The starting design was a 63-residue minibinder that lay against a gammaproteobacterial transporter, or possibly one domain of it, using two helices and a short terminal strand.

Target sequence: MKNSWLIDGGTPIDDVMRVLDIDEFPQSGNYETIGGFMMFMLRKIPKRTDAVKFSGYKFEVVDIDNYRIDQLLVTRIDNKLTVLVPKQAETAESQNA

Starting binder: NPDELTESEIEKVLKGVADMIAANGGKVSAEQVRRYMMMWIAQLRAAKRVREQGERRLILRSQ

Predicted starting complex, target first:
């Protein structure tokens, strides 16, 4: 069973969708790779440990060279138990700080 | 250098930079803009490299 993946930041979005069984990514016309997705979602200079939660997965920056998200750790979020009150279908971790 | 940008790629870089500036309320230094722009350029080049090498398998490692 796969609960985590180490993904190269240059991996095309379509390939990530296929492997993770994700139906769509938001505004995919603005980026072509999973690293671009991270930059689009973070809207800041990415740092190691920055993370985005999307579609039941957590995408965390593991490694950055000077100008490129090199590796991401993707972890399945809902592997513990099904939450009985799924009101906020998604969490963006928008806490500031 | 990473100056092999097409016009479409340049537009994506500029959009990404504009979005980052807006998300930070315009409170970004020139250095931050330059670094962010360079990161967008690198992401676009990585995508181009993957496409040009064909449909290689994803570099995914299950742990």
């Amino acid at each position: 069973m796969k609960n985590s993946w180490l993904i190269d930041g240059g991996t095309p979005i379509d390939d990530v969708m296929r492997v993770l069984d994700i139906d769509e990514f938001p505004q995919s016309g603005n980026y072509e790779t999973i690293g671009g997705f991270m930059m689009f979602m973070l809207r800041k200079i990415p740092k190691r440990t920055d993370a985005v939660k999307f579609s039941g997965y957590k995408f965390e920056v593991v490694d950055i060279d000077n100008y490129r998200i090199d590796q991401l750790l993707v972890t399945r979020i809902d592997n513990k138990l099904t939450v009985l009150v799924p009101k906020q279908a998604e969490t963006a971790e928008s806490q500031n700080a | 250098n990473p100056d092999e940008l097409t016009e479409s790629e340049i537009e994506k870089v500029l959009k990404g930079v504009a979005d980052m500036i807006a998300a930070n309320g315009g409170k970004v230094s020139a250095e931050q803009v330059r670094r962010y722009m360079m990161m967008w350029i690198a992401q676009l080049r990585a995508a181009k490299r993957v496409r040009e090498q064909g449909e290689r398998r994803l570099i995914l490692r299950s742990q």

Every structure and binding outcome here was computed, and none was measured.

On the binder's first helix, K12 formed a salt bridge with target E32, while M20, A23 and N24 gathered around target R43. The second helix set Y36, M39 and W40 against a largely hydrophobic surface around the target's own M39, and its R51 also paired with target E32. The strand made backbone hydrogen bonds to target S4 and L6. This design was the first baseline.

The first variant combined M to E at position 20, N to Y at 24, Y to Q at 36 and I to R at 59, and was predicted to bind far more loosely. It could not be placed reliably on the target. Binder N24 and Y36 had hydrogen-bonded to the backbone of target R43 and M39, respectively, so disturbing both may have contributed.

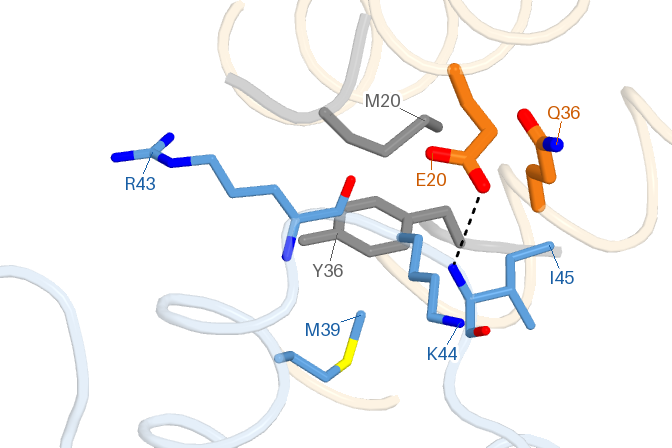
Y to Q at position 36 and M to E at 20, with old side chains gray, new ones orange, and target M39, R43, K44 and I45 blue. In every panel, a dashed line is a polar contact in that particular model; only those that persist from model to model count as bonds in the text.

Model output for A to D at position 42 with Q to W at 43 showed impaired binding, and the pose was uncertain. Binder A42 had rested against target Y67 and R68, and binder Q43 against target G35. A site so close to the target backbone may lack room for tryptophan.

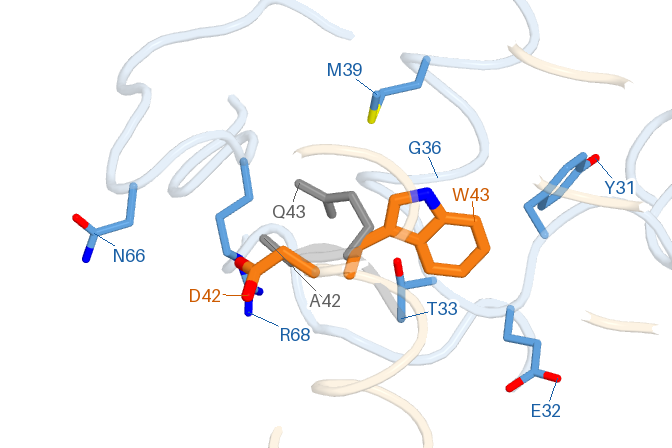
Q to W at position 43 and A to D at 42, with target E32, T33, G36 and R68.

The computed binding call for Q to K at position 32, Y to A at 36, A to L at 47 and R to Y at 51 was a loss. No dependable complex emerged. Removing the ring of binder Y36 and the salt bridge from binder R51 to target E32 were both plausible costs.

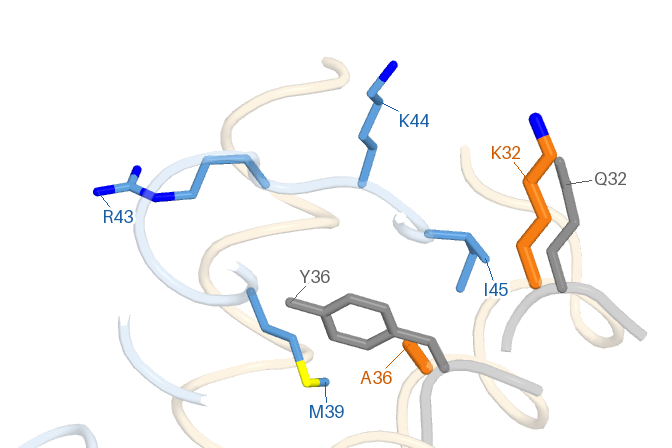
Y to A at position 36 and Q to K at 32, with target M39, R43, K44 and I45.

With M to L at position 38, the binder was predicted to bind much like the baseline. Leucine lay against target Y67 as methionine had, suggesting that either nonpolar side chain served. A salt bridge appeared between binder R57 and target D8 without evident benefit, and methionine stayed.

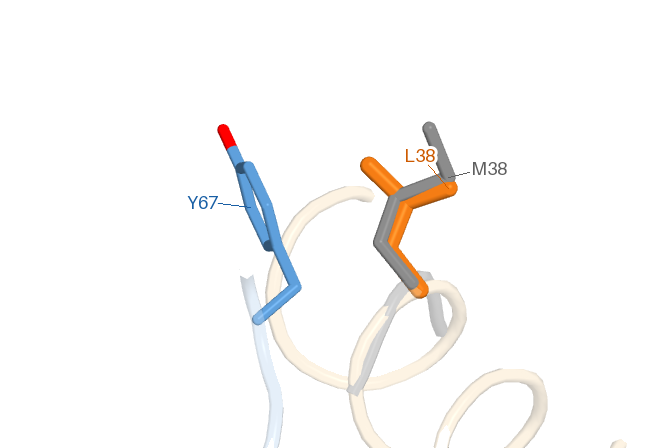
M to L at position 38, beside target Y67.

For Q to W at position 43 with S to Y at 62, the model returned impaired binding. The original residues had met target G35 and K2, respectively, but the new contacts could not be established. A second loss involving W43 cast suspicion on that binder residue, though it had not been tried alone.

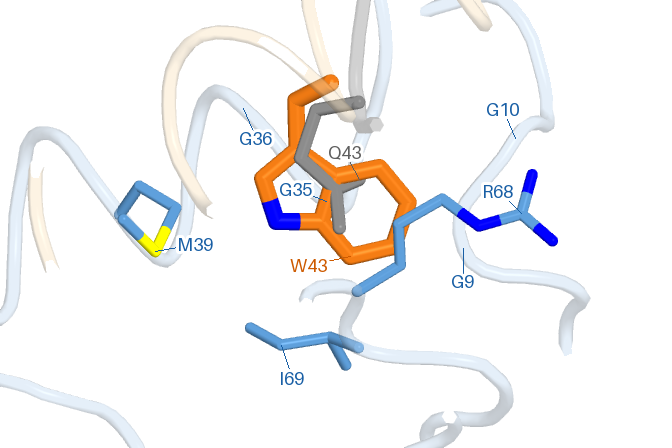
Q to W at position 43, with target G35, G36, M39 and R68.

The call for G to N at position 16 with A to I at 46 was a predicted gain. Asparagine hydrogen-bonded to the backbone of target N30, where glycine had made no lasting contact. Isoleucine settled against target R68, which alanine had only grazed. Either longer side chain may have helped by spanning a gap, and both entered the baseline.

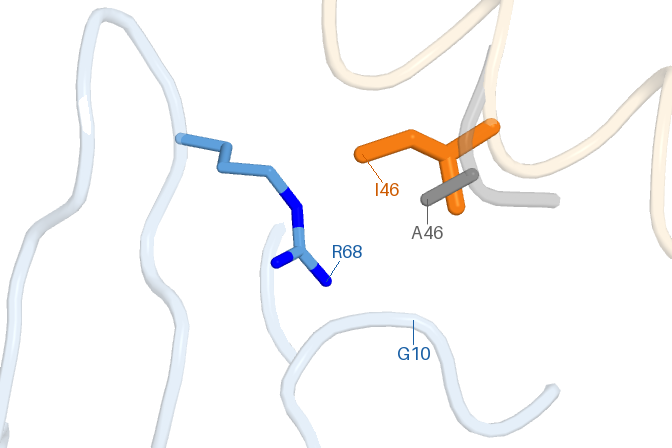
A to I at position 46, with target G10 and R68.

A variant with R to I at position 35, Q to R at 43, I to N at 46 and I to V at 59 was predicted to bind far more loosely. Its placement was unresolved. In the baseline, binder Q43 had hydrogen-bonded to target T33 and fitted against target G35 and G36. Arginine may not have suited that space, and asparagine may have given up isoleucine's packing against target R68.

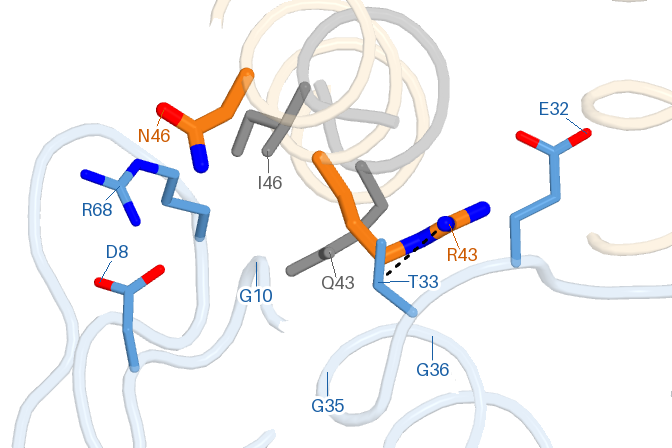
Q to R at position 43 and I to N at 46, with target T33, G35, G36 and R68.

Modelled binding for Y to I at position 36 with V to A at 50 was essentially unaltered. Isoleucine kept the contact with target I45 but lost those with target M39 and K44, while alanine dropped valine's faint contacts with target G10 and P12. New hydrogen bonds from binder K12 and R35 to the target backbone may have compensated. Neither replacement was kept.

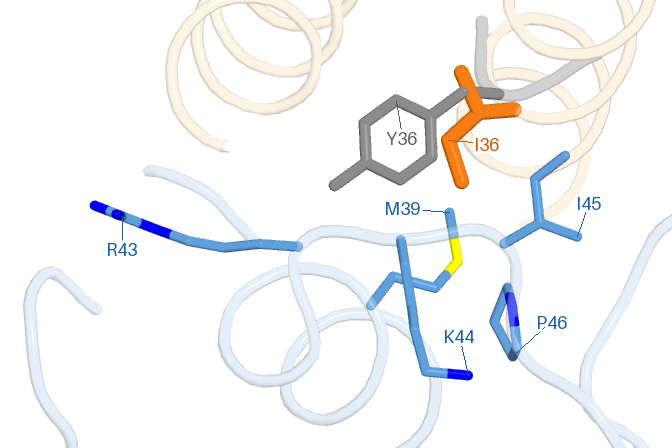
Y to I at position 36, with target M39, K44 and I45.

The computed call for Q to M at position 32 was no change. Methionine made fuller contact with target I45 than glutamine had, but this hydrophobic pairing brought no clear advantage, and the baseline stood.

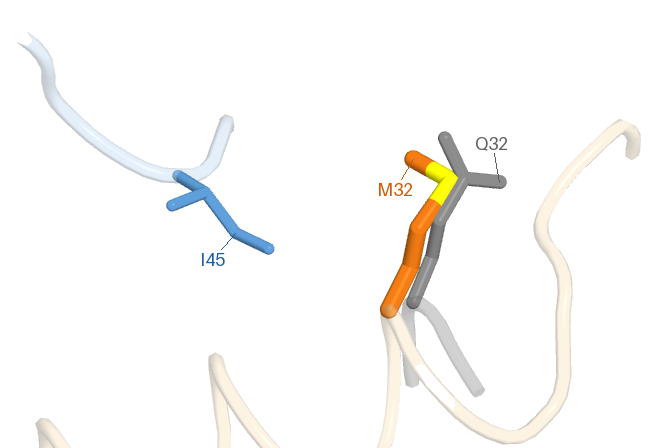
Q to M at position 32, beside target I45.

With A to Q at position 42 and L to F at 58, the binder was predicted to bind more tightly. Glutamine reached target Y67 and R68, where the baseline's alanine met only the former. Phenylalanine lost leucine's contact with target D15 and merely brushed target D8 and T11. The contacts made glutamine the easier explanation, but the two were not separated, and both were carried forward.

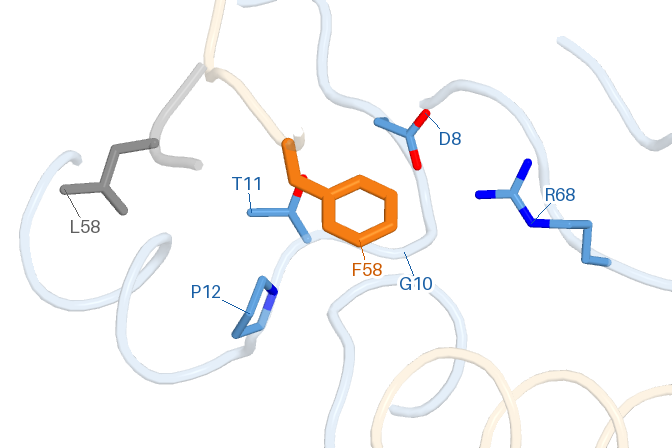
L to F at position 58, with the old binder laid onto the new pose near target D8, T11 and P12.

Model output for R to S at position 35 with Q to I at 42 indicated impaired binding. Isoleucine preserved glutamine's contacts with target Y67 and R68, whereas serine scarcely reached target I45 and Y67. Arginine's long aliphatic stem may have provided useful cover for those two residues.

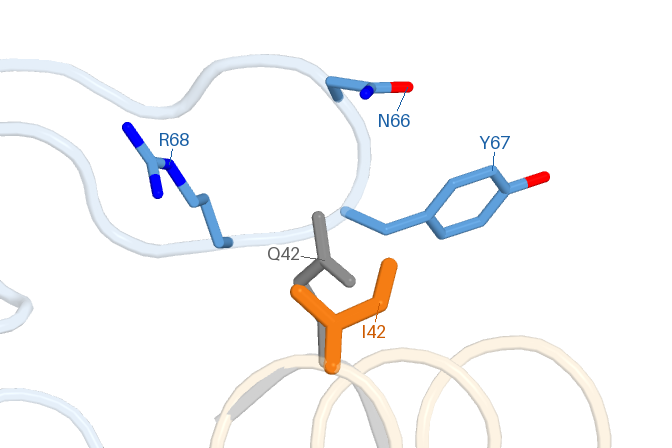
Q to I at position 42, with target N66, Y67 and R68.

The binding call for R to Q at position 51 was a predicted gain. The replacement removed a salt bridge to target E32, and glutamine found no stable partner. Binder K12, however, regained its own bridge to that glutamate. Lysine may have been the better-placed partner, with arginine competing for the same charge. Q51 joined the baseline.

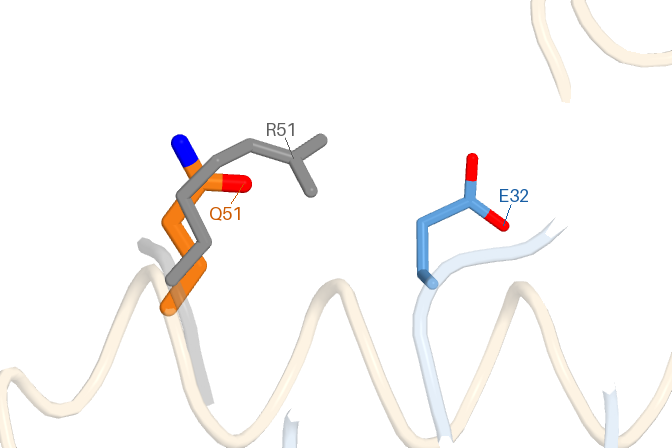
R to Q at position 51, with target E32.

The variant carrying K to H at position 12 and L to I at 60 was predicted to bind far more loosely. Histidine hydrogen-bonded to the backbone of target G29 and N30, but this shorter, mostly neutral residue lost the salt bridge to target E32. Isoleucine retained target I7 and V19 and added target W5, making the lost charge pair the likelier cause.

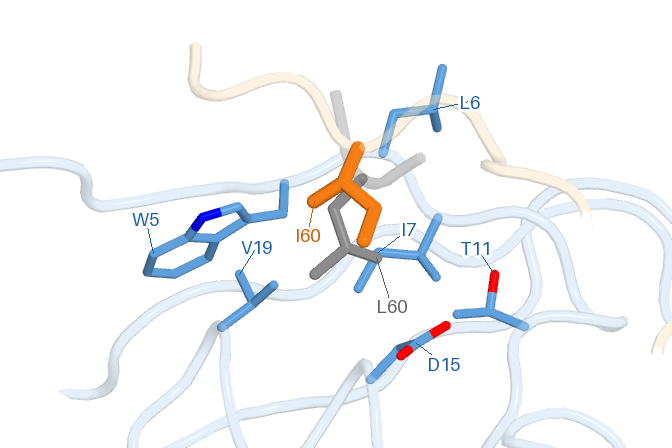
L to I at position 60, with target W5, I7 and V19.

For M to A at position 39 with I to K at 46, the model showed severely impaired binding. Alanine still met target M39 and Y67 but no longer reached target P46 and R68. Lysine lay against target G10 and R68, bringing two positive charges together. Lost packing and repulsion could each have contributed, and new contacts from binder Q42 did not rescue the variant.

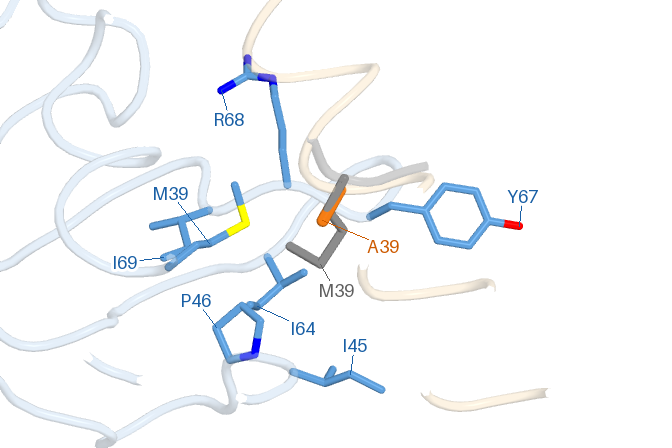
M to A at binder position 39, with target M39, P46, Y67 and R68.

The computed call for W to L at position 40 was a large loss. Tryptophan had spanned target Y31, G36, M39 and F40, of which leucine reached only M39. Binder Q43 also lost packing, and binder Q63 lost its backbone bond to target S4. This lone replacement suggested that the broad indole ring helped seat the whole binder.

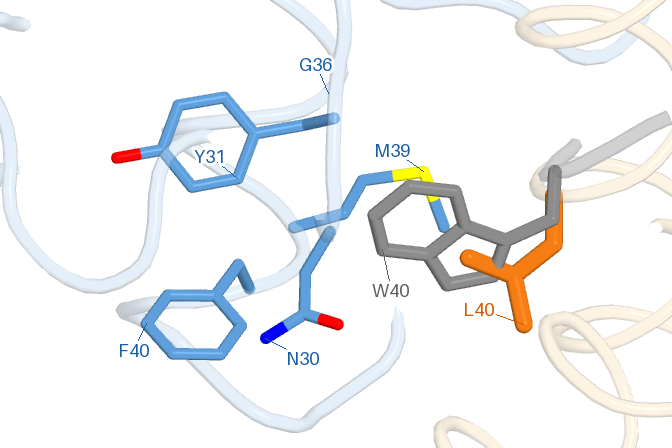
W to L at position 40, with target Y31, G36, M39 and F40.

With L to F at position 44, I to L at 59, L to I at 60 and S to P at 62, the binder was predicted to bind more tightly. Binder F44 leaned on target E32, which leucine had only skimmed. Position 59, previously without a steady partner, made backbone hydrogen bonds with target D8 and T11. Binder I60 added target W5, T11, D15 and V16 to leucine's contacts, and binder P62 added target W5.

The tail seemed to have seated more closely, though no single replacement could be credited, and all four were kept. Isoleucine's presence at position 60 here also pointed to histidine at 12 as the source of the earlier loss.

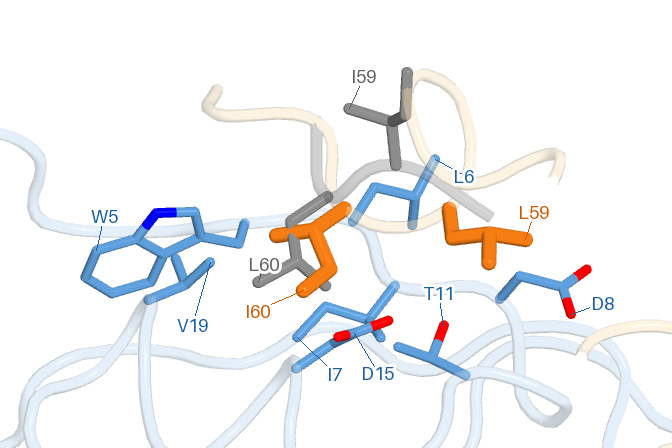
L to I at position 60 and I to L at 59, with target W5, I7, D8, T11, D15 and V19.

Model output for M to E at position 20, Y to M at 36, L to M at 59 and R to K at 61 showed roughly unaltered binding. Glutamate lay against target R43 and K44, and binder M36 kept contact with target I45. Positions 59 and 61 retained their bonds to target D8 and L6, as main-chain pairing can when side chains change. The baseline was retained.

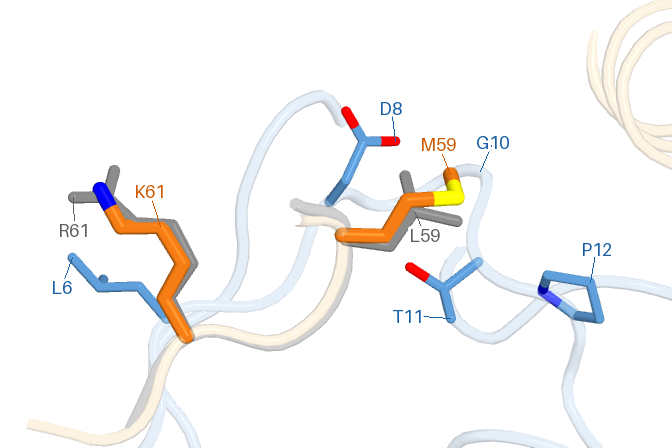
L to M at position 59 and R to K at 61, with target L6, D8, G10 and T11.

The best design overall carried N16, Q42, F44, I46, Q51, F58, L59, I60 and P62. It had a confidently modelled interface and was predicted to bind far better than the start.

Final binder: NPDELTESEIEKVLKNVADMIAANGGKVSAEQVRRYMMMWIQQFRIAKRVQEQGERRFLIRPQ

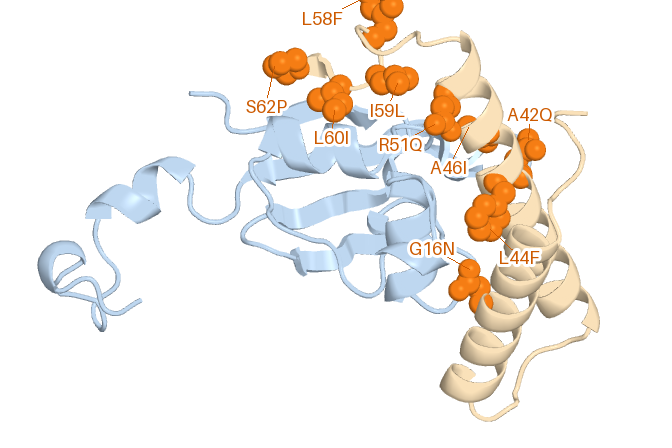
The final complex, with the target pale blue, the binder pale orange and side chains that differ from the start as orange spheres.

The predictions favored a binder centered on tryptophan at position 40, covering the patch around target M39 and F40. With less certainty, since these replacements came in groups, they favored a long nonpolar side chain at 39, glutamine at 43 to hydrogen-bond with target T33, and isoleucine at 46 against target R68. Target E32 appeared best served by lysine at binder position 12, with neutral glutamine at 51. Asparagine at 16, arginine at 35 and glutamine at 42 supplied further reach. In the tail, the favored arrangement paired the binder's backbone with target S4, L6 and D8 and set a branched hydrophobic residue at 60 against target W5, I7 and V19.

Binder positions 32, 36 and 38 accepted nonpolar alternatives without predicted gain. The clearest thing to avoid was shrinking position 40. The predictions also cautioned against truncating 35 or 39, removing the charge at 12, putting tryptophan or arginine at 43, and placing asparagine or lysine at 46.